# Mutations in a nanobody modelled against toxin ParE1/3/4

The starting design is a 124-residue nanobody (VHH) directed at toxin ParE1/3/4 from Falsiroseomonas. All structures and binding outcomes here come from prediction rather than experiment.

Target sequence: MTVPGYRLAPGAAEDLRAILAHTLRHFGTIQHDSHAALIHRAALLVAAEPDRIGSVDRRDIAEGLRAYPLWIAARRRGASPHILFYTREGDGIAILRILHAGMDPTQHLPS

Starting nanobody: QVQLVESGGGLVQAGDSLRVSCAGSGFTFNIGTTGWFRQAPGKEREFVASIDYFGITDYADSVRGRFTISRDNAESMMYLQMNSLKPEDTAVYYCAATRIVRPNLRGPESYDYWGQGTQVTVSS

Predicted starting complex, target first:
Amino acid sequence: MTVPGYRLAPGAAEDLRAILAHTLRHFGTIQHDSHAALIHRAALLVAAEPDRIGSVDRRDIAEGLRAYPLWIAARRRGASPHILFYTREGDGIAILRILHAGMDPTQHLPS
Amino acid sequence: QVQLVESGGGLVQAGDSLRVSCAGSGFTFNIGTTGWFRQAPGKEREFVASIDYFGITDYADSVRGRFTISRDNAESMMYLQMNSLKPEDTAVYYCAATRIVRPNLRGPESYDYWGQGTQVTVSS
Repeated sequence: MTVPGYRLAPGAAEDLRAILAHTLRHFGTIQHDSHAALIHRAALLVAAEPDRIGSVDRRDIAEGLRAYPLWIAARRRGASPHILFYTREGDGIAILRILHAGMDPTQHLPS
Repeated sequence: QVQLVESGGGLVQAGDSLRVSCAGSGFTFNIGTTGWFRQAPGKEREFVASIDYFGITDYADSVRGRFTISRDNAESMMYLQMNSLKPEDTAVYYCAATRIVRPNLRGPESYDYWGQGTQVTVSS
């Protein structure tokens, strides 16, 4: 049995790089590794079940778009302020962006 | 547009070490998963090692402890350091890549881009 995977679109890959660089710079290597692990685990959770509890249908922004807050994956509100934005793709998902909760996603996502 | 080119193969003696390299163009090794496969004459292509975006590595049992996968994202290079080589390691070694991240990406069918291969021959 194959576990579904995820693809990081170019925008999401850059978001991830920036998020982890910021975490490393301000909080050090332990927090960097913990944040990276959380993002990876959250991505696998929504890859396995794209409409899982806690995932939000964001068709208001774009057809097929879903959002999954990292604090839901961590089961702790203070774990990360970031949200995965993704669509279904093949057996899994494509993560389009990883945006801070304070950002307006309509200004950062394609059509 | 993605091209992977292996180099560094050759003929060595059992017990020797050898390092093979994979140069990428049109592809960034820090996105998705990259790895090494090998194919001996008359056998199926088999998984050797992989490294994903987060630097998490996986190794076939037959090479664990002897081989080390690494990469240099700034130079778009991936490497396989092969220590304590055995005649059974004789094969064409292939560099492979995919944009997918998931656990246990060992099947060749999971990889989208392949190099031409480099021959490694270990004499007894």

Residues are numbered sequentially along each chain, without an antibody numbering scheme.

The nanobody's CDR3 lies along the target's N-terminal loop and strand. Binder V101 rests against target Y6 and shares a backbone hydrogen bond with it. Around it, binder R99 meets target R7, I100 meets G5, R102 covers T2, P4 and G5, and P103 reaches helical L44. From CDR2, Y53 contacts target L16, and F54 sits among Y6, L16, A36 and H40. In CDR1, I31 touches target A13.

Each candidate mutates the binder and is compared with the reference, the best design up to that point.

## 1. F54S and P103M

F54S with P103M ranks lower than the starting design, and the complex can no longer be modelled with confidence. Serine gives up the ring that lay among target Y6, L16, A36 and H40, while methionine replaces a rigid proline against L44. Either lost nonpolar surface or a looser CDR3 could be responsible.

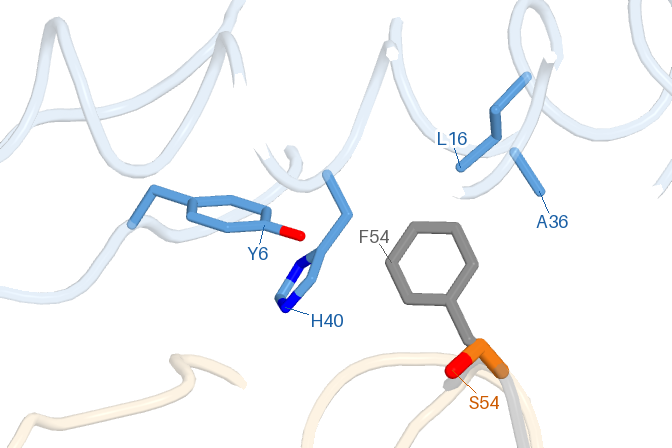
F54S, overlaid on the earlier pose near target Y6, L16, A36 and H40, with the old side chain gray, the new one orange and target residues blue. These views use one predicted model apiece and draw its polar contacts as dashes; the text follows the consensus of the predictions, so the two can differ.

## 2. Y53Q and R102V

The predicted effect of Y53Q and R102V is negative, with no reliable placement of the nanobody. Glutamine substitutes a flexible polar chain for the ring against target L16. Valine is probably too short to span target T2, P4 and G5 as arginine does, but the two effects cannot be separated.

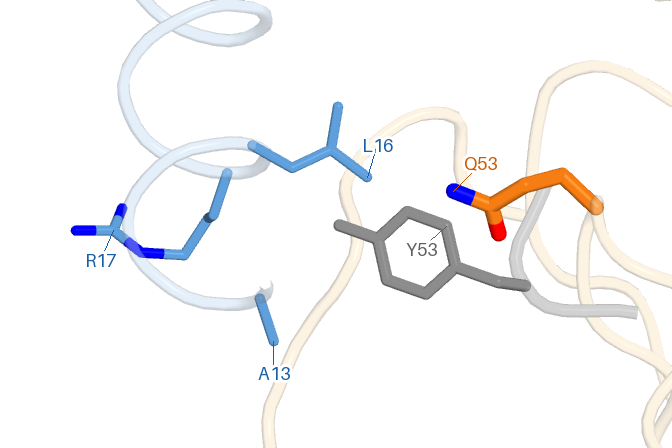
Y53Q beside target A13, L16 and R17.

## 3. Y53I and R102W

Combining Y53I with R102W is expected to hurt, and the binding position is again uncertain. Isoleucine offers target L16 a nonpolar partner but no flat ring. Tryptophan brings bulk to the target's N-terminal loop without arginine's flexibility or charge. Hydrophobicity alone appears insufficient at one or both positions.

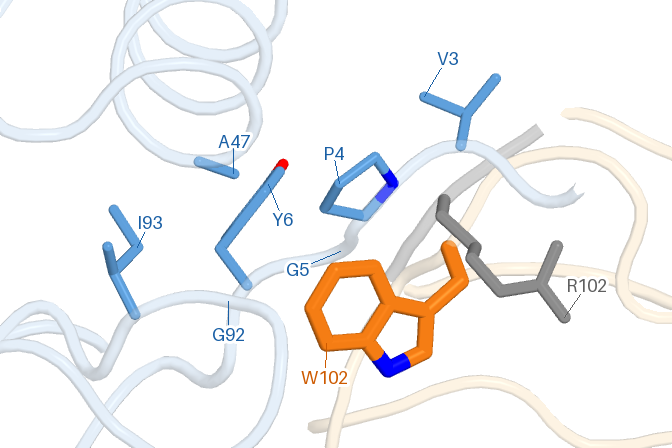
R102W overlaid on the earlier pose, with nearby target residues including V3, P4, G5 and Y6.

## 4. R99L

R99L alone is predicted to bind worse, leaving no dependable model of the complex. The original arginine lies against target R7. Leucine removes a pairing of like charges and could in principle cover R7's aliphatic stem, so the contacts do not explain this result.

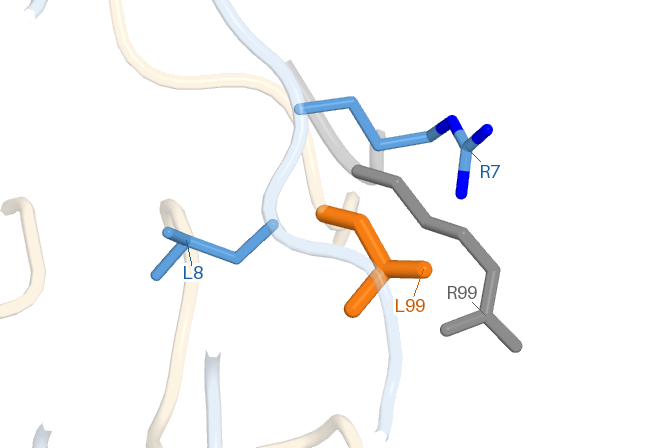
R99L next to target R7 and L8.

## 5. V101I

With V101I, the nanobody ranks far higher. The residue keeps its backbone hydrogen bond and side-chain contact with target Y6, and now also reaches L8. Isoleucine retains valine's strand-favoring β-branched shape, and its extra carbon plausibly fills nonpolar space beside the target strand. This candidate becomes the reference.

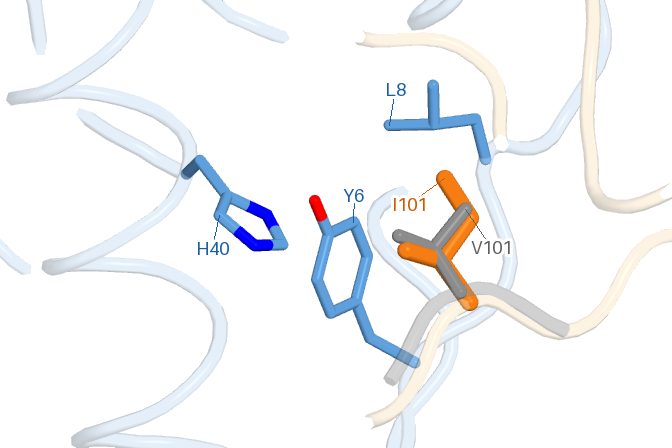
V101I among target Y6, L8 and H40.

## 6. P103A

P103A has a large negative predicted effect. In the new reference, this proline contacts target V3; with alanine, the nanobody has no trustworthy placement. Alanine offers less surface and frees a backbone that proline's ring restrains, so P103 may both touch the target and hold CDR3 in shape.

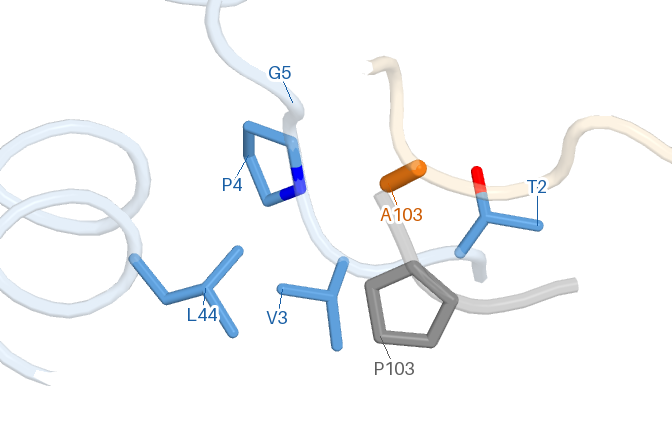
P103A overlaid on the earlier pose near target T2, V3, P4, G5 and L44.

## 7. I100M and R102P

The candidate carrying I100M and R102P ranks far lower and cannot be positioned with confidence. Binder I100 only grazes target G5, Y6 and R7, whereas R102 lies across T2, P4 and G5. Proline removes that long side chain and a backbone NH, and methionine loses β-branching. Either could disturb the neighboring I101.

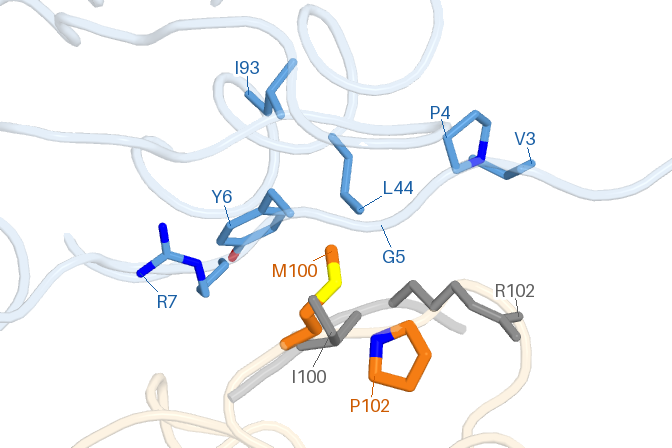
R102P and I100M, with nearby target residues including P4, G5, Y6 and R7.

## 8. I56P and R99N

Together, I56P and R99N are predicted to weaken binding. Asparagine still contacts target R7, but proline in CDR2 loses isoleucine's light touch on target H40. Binder I101 also loses its contact with target L8. That may account for the decline, though it cannot be assigned to either mutation.

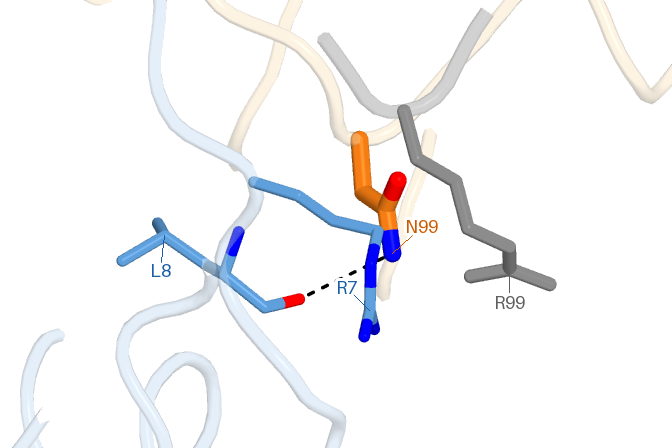
R99N beside target R7 and L8.

## 9. F54L and R99P

F54L plus R99P is expected to hurt greatly, and no convincing complex emerges. Leucine is smaller than the ring lying against target L16, A36 and H40, and may fill that space poorly. Proline, replacing the arginine beside target R7, could distort CDR3 as it approaches the target strand.

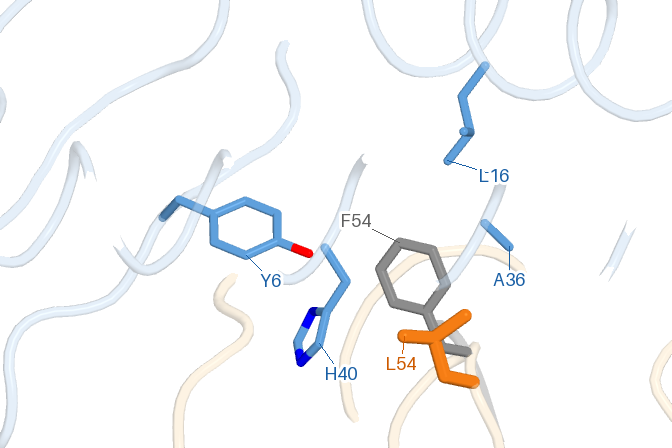
F54L among target Y6, L16, A36 and H40.

## 10. I31S and P103Y

Predicted binding is much worse with I31S and P103Y, and the nanobody's orientation is unresolved. Serine shortens the CDR1 side chain that meets target A13, and tyrosine puts a large ring where proline meets V3. The result fits a need for proline at 103, although I31S may contribute.

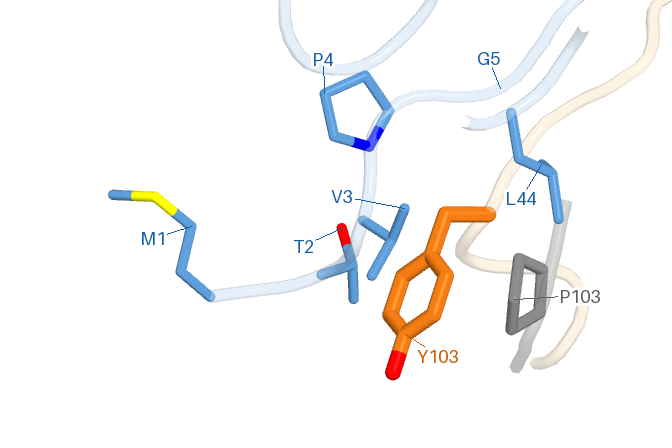
P103Y overlaid on the earlier pose near the target's M1 to G5 segment and L44.

## 11. I101S

I101S ranks far below the reference, with no well-defined binding arrangement. Serine could still form the backbone hydrogen bond to target Y6, but lacks isoleucine's nonpolar bulk against Y6 and L8. Read alongside V101I, this suggests that the backbone pairing needs hydrophobic support from the side chain.

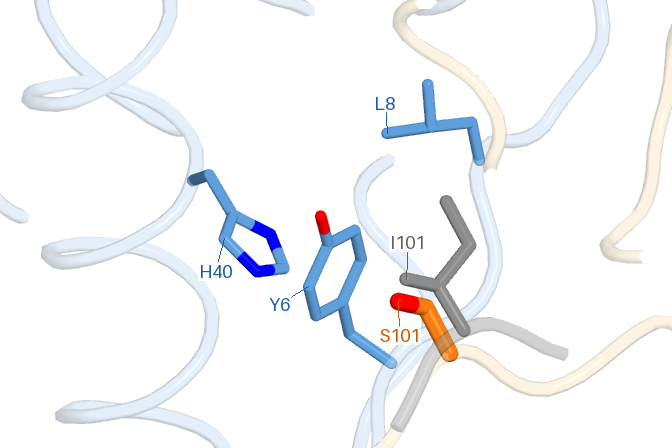
I101S among target Y6, L8 and H40.

## 12. D52N and P103I

For D52N with P103I, the predicted effect is strongly negative and the modelled placement unreliable. Asparagine neutralizes a CDR2 aspartate that just brushes target H40. Isoleucine could offer target V3 a nonpolar surface, but cannot restrain the backbone as proline does. Neither mutation is isolated here.

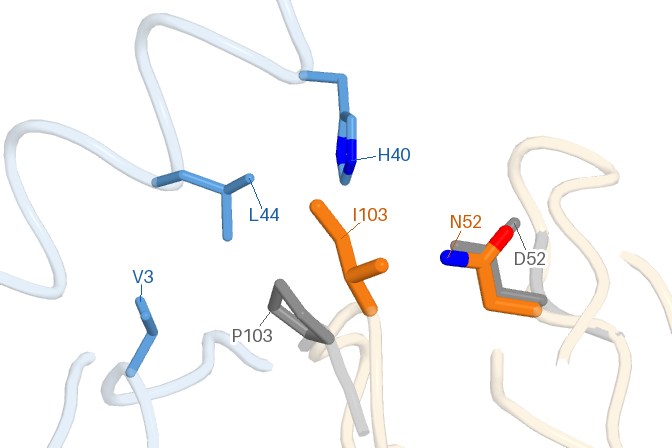
P103I and D52N overlaid on the earlier pose, with target V3, H40 and L44.

## 13. Y53F and R99L

Y53F combined with R99L is predicted to bind better. Phenylalanine keeps tyrosine's contacts with target L8 and L16 and adds R17, while binder N30 gains a hydrogen bond to R17. Leucine at 99 stays against target R7.

Dropping the hydroxyl may let the ring settle into this largely nonpolar patch. However, R99L alone ranked lower before I101 was present, so the gain could reflect Y53F, the changed background or both. Both mutations join V101I in the reference.

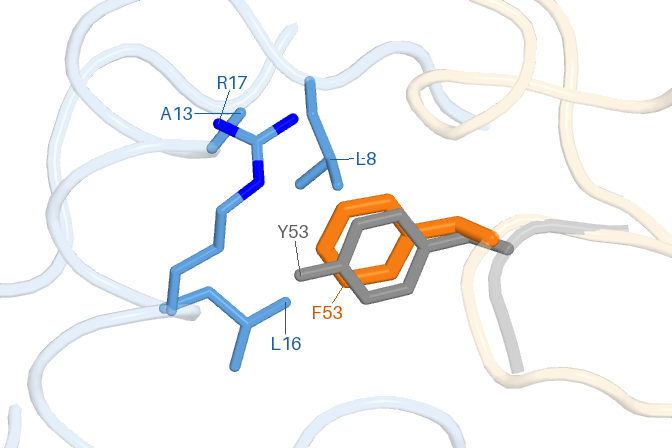
Y53F beside target L8, A13, L16 and R17.

## 14. I31D

I31D ranks lower. Where isoleucine lightly touched target L8 and R17, aspartate forms a salt bridge with R17, and binder N30 loses its hydrogen bond to that residue. Binder R102 gains a hydrogen bond to the backbone of target V3 but loses contact with P4 and G5. The salt bridge apparently does not repay this rearrangement, or perhaps the cost of placing a charge near L8.

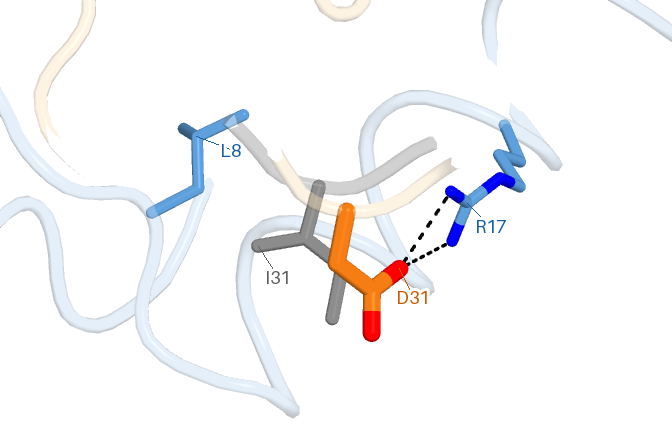
I31D near target L8 and R17.

## 15. F53I and L99W

Introducing F53I and L99W makes predicted binding much worse. Isoleucine only skims target L8 and L16 and no longer reaches R17, which also loses its hydrogen bond with binder N30. Tryptophan maintains the contact with target R7. The thinner contacts point toward the missing ring at 53, though a cost from tryptophan's bulk cannot be excluded.

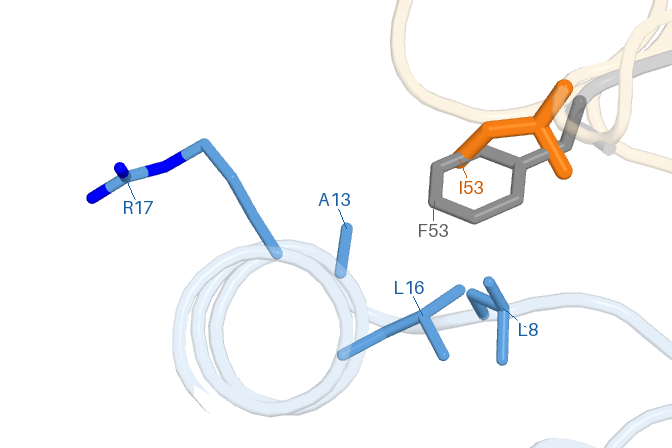
F53I beside target L8, A13, L16 and R17.

## 16. I100D

I100D is expected to hurt severely, and the model no longer settles on a credible complex. Isoleucine makes only glancing contact with target G5, Y6 and R7, so lost contacts explain little. Aspartate is charged and a poor strand former, and may unsettle the CDR3 segment that pairs with target Y6.

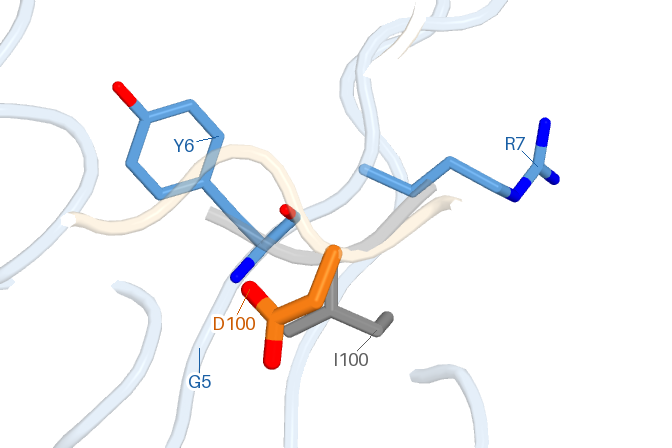
I100D overlaid on the earlier pose near target G5, Y6 and R7.

## 17. I31T and S110D

The pair I31T and S110D ranks higher. Threonine, smaller than isoleucine but still β-branched and uncharged, keeps faint contacts with target L8 and R17 and also brushes A13. Position 110 in CDR3 makes no persistent target contact as either serine or aspartate, and a hydrogen bond from binder N30 to target R17 is lost. These contacts do not explain the gain. Both mutations are carried forward.

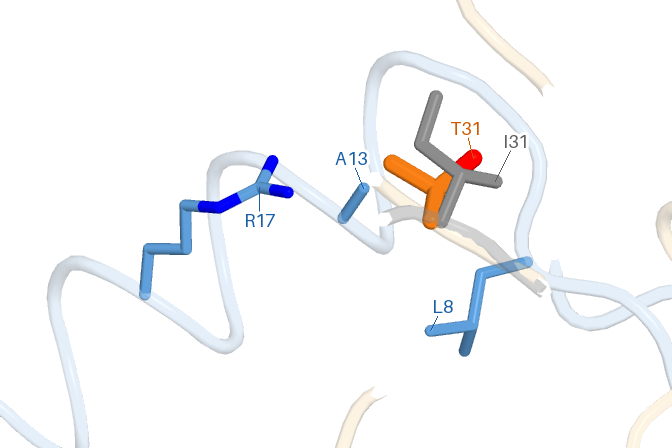
I31T near target L8, A13 and R17.

## The final design and what the target favors

Candidate 17 is the best design overall. It carries I31T, Y53F, R99L, V101I and S110D, ranks far above the start and has a confidently predicted interface.

Final nanobody: QVQLVESGGGLVQAGDSLRVSCAGSGFTFNTGTTGWFRQAPGKEREFVASIDFFGITDYADSVRGRFTISRDNAESMMYLQMNSLKPEDTAVYYCAATLIIRPNLRGPEDYDYWGQGTQVTVSS

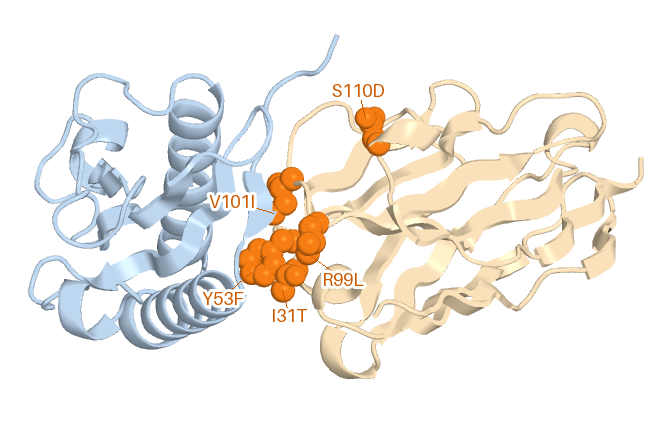
The final complex, with the target pale blue, the binder pale orange and side chains that differ from the start as orange spheres.

The predictions favor a CDR3 paired with the target's N-terminal strand. The clearest preference is at binder position 101, where isoleucine bonds through its backbone to target Y6 and covers Y6 and L8; valine ranks much lower, as does serine. Beside it, R102 spans target T2, P4 and G5 and hydrogen-bonds to the V3 backbone, while P103 meets L44 in the final model. Every candidate replacing either ranks lower, although only P103A does so in isolation. Position 99 contacts target R7 with several side chains, and leucine's value there is unresolved.

Against the target's helices, the predictions favor aromatic rings in CDR2, based on paired mutations: F53 against target L16, R17 and the strand residue L8, and F54 against L16, A36 and H40. CDR1 completes the final interface, with F27 against target P10 and A13, a backbone hydrogen bond from N30 to R17, and an uncharged threonine at 31.

The predictions argue against shrinking the side chain at 101, removing the CDR2 rings, replacing R102 or P103, and placing aspartate at 31 or 100. They favor close nonpolar fit around the backbone pairing over an added salt bridge to target R17.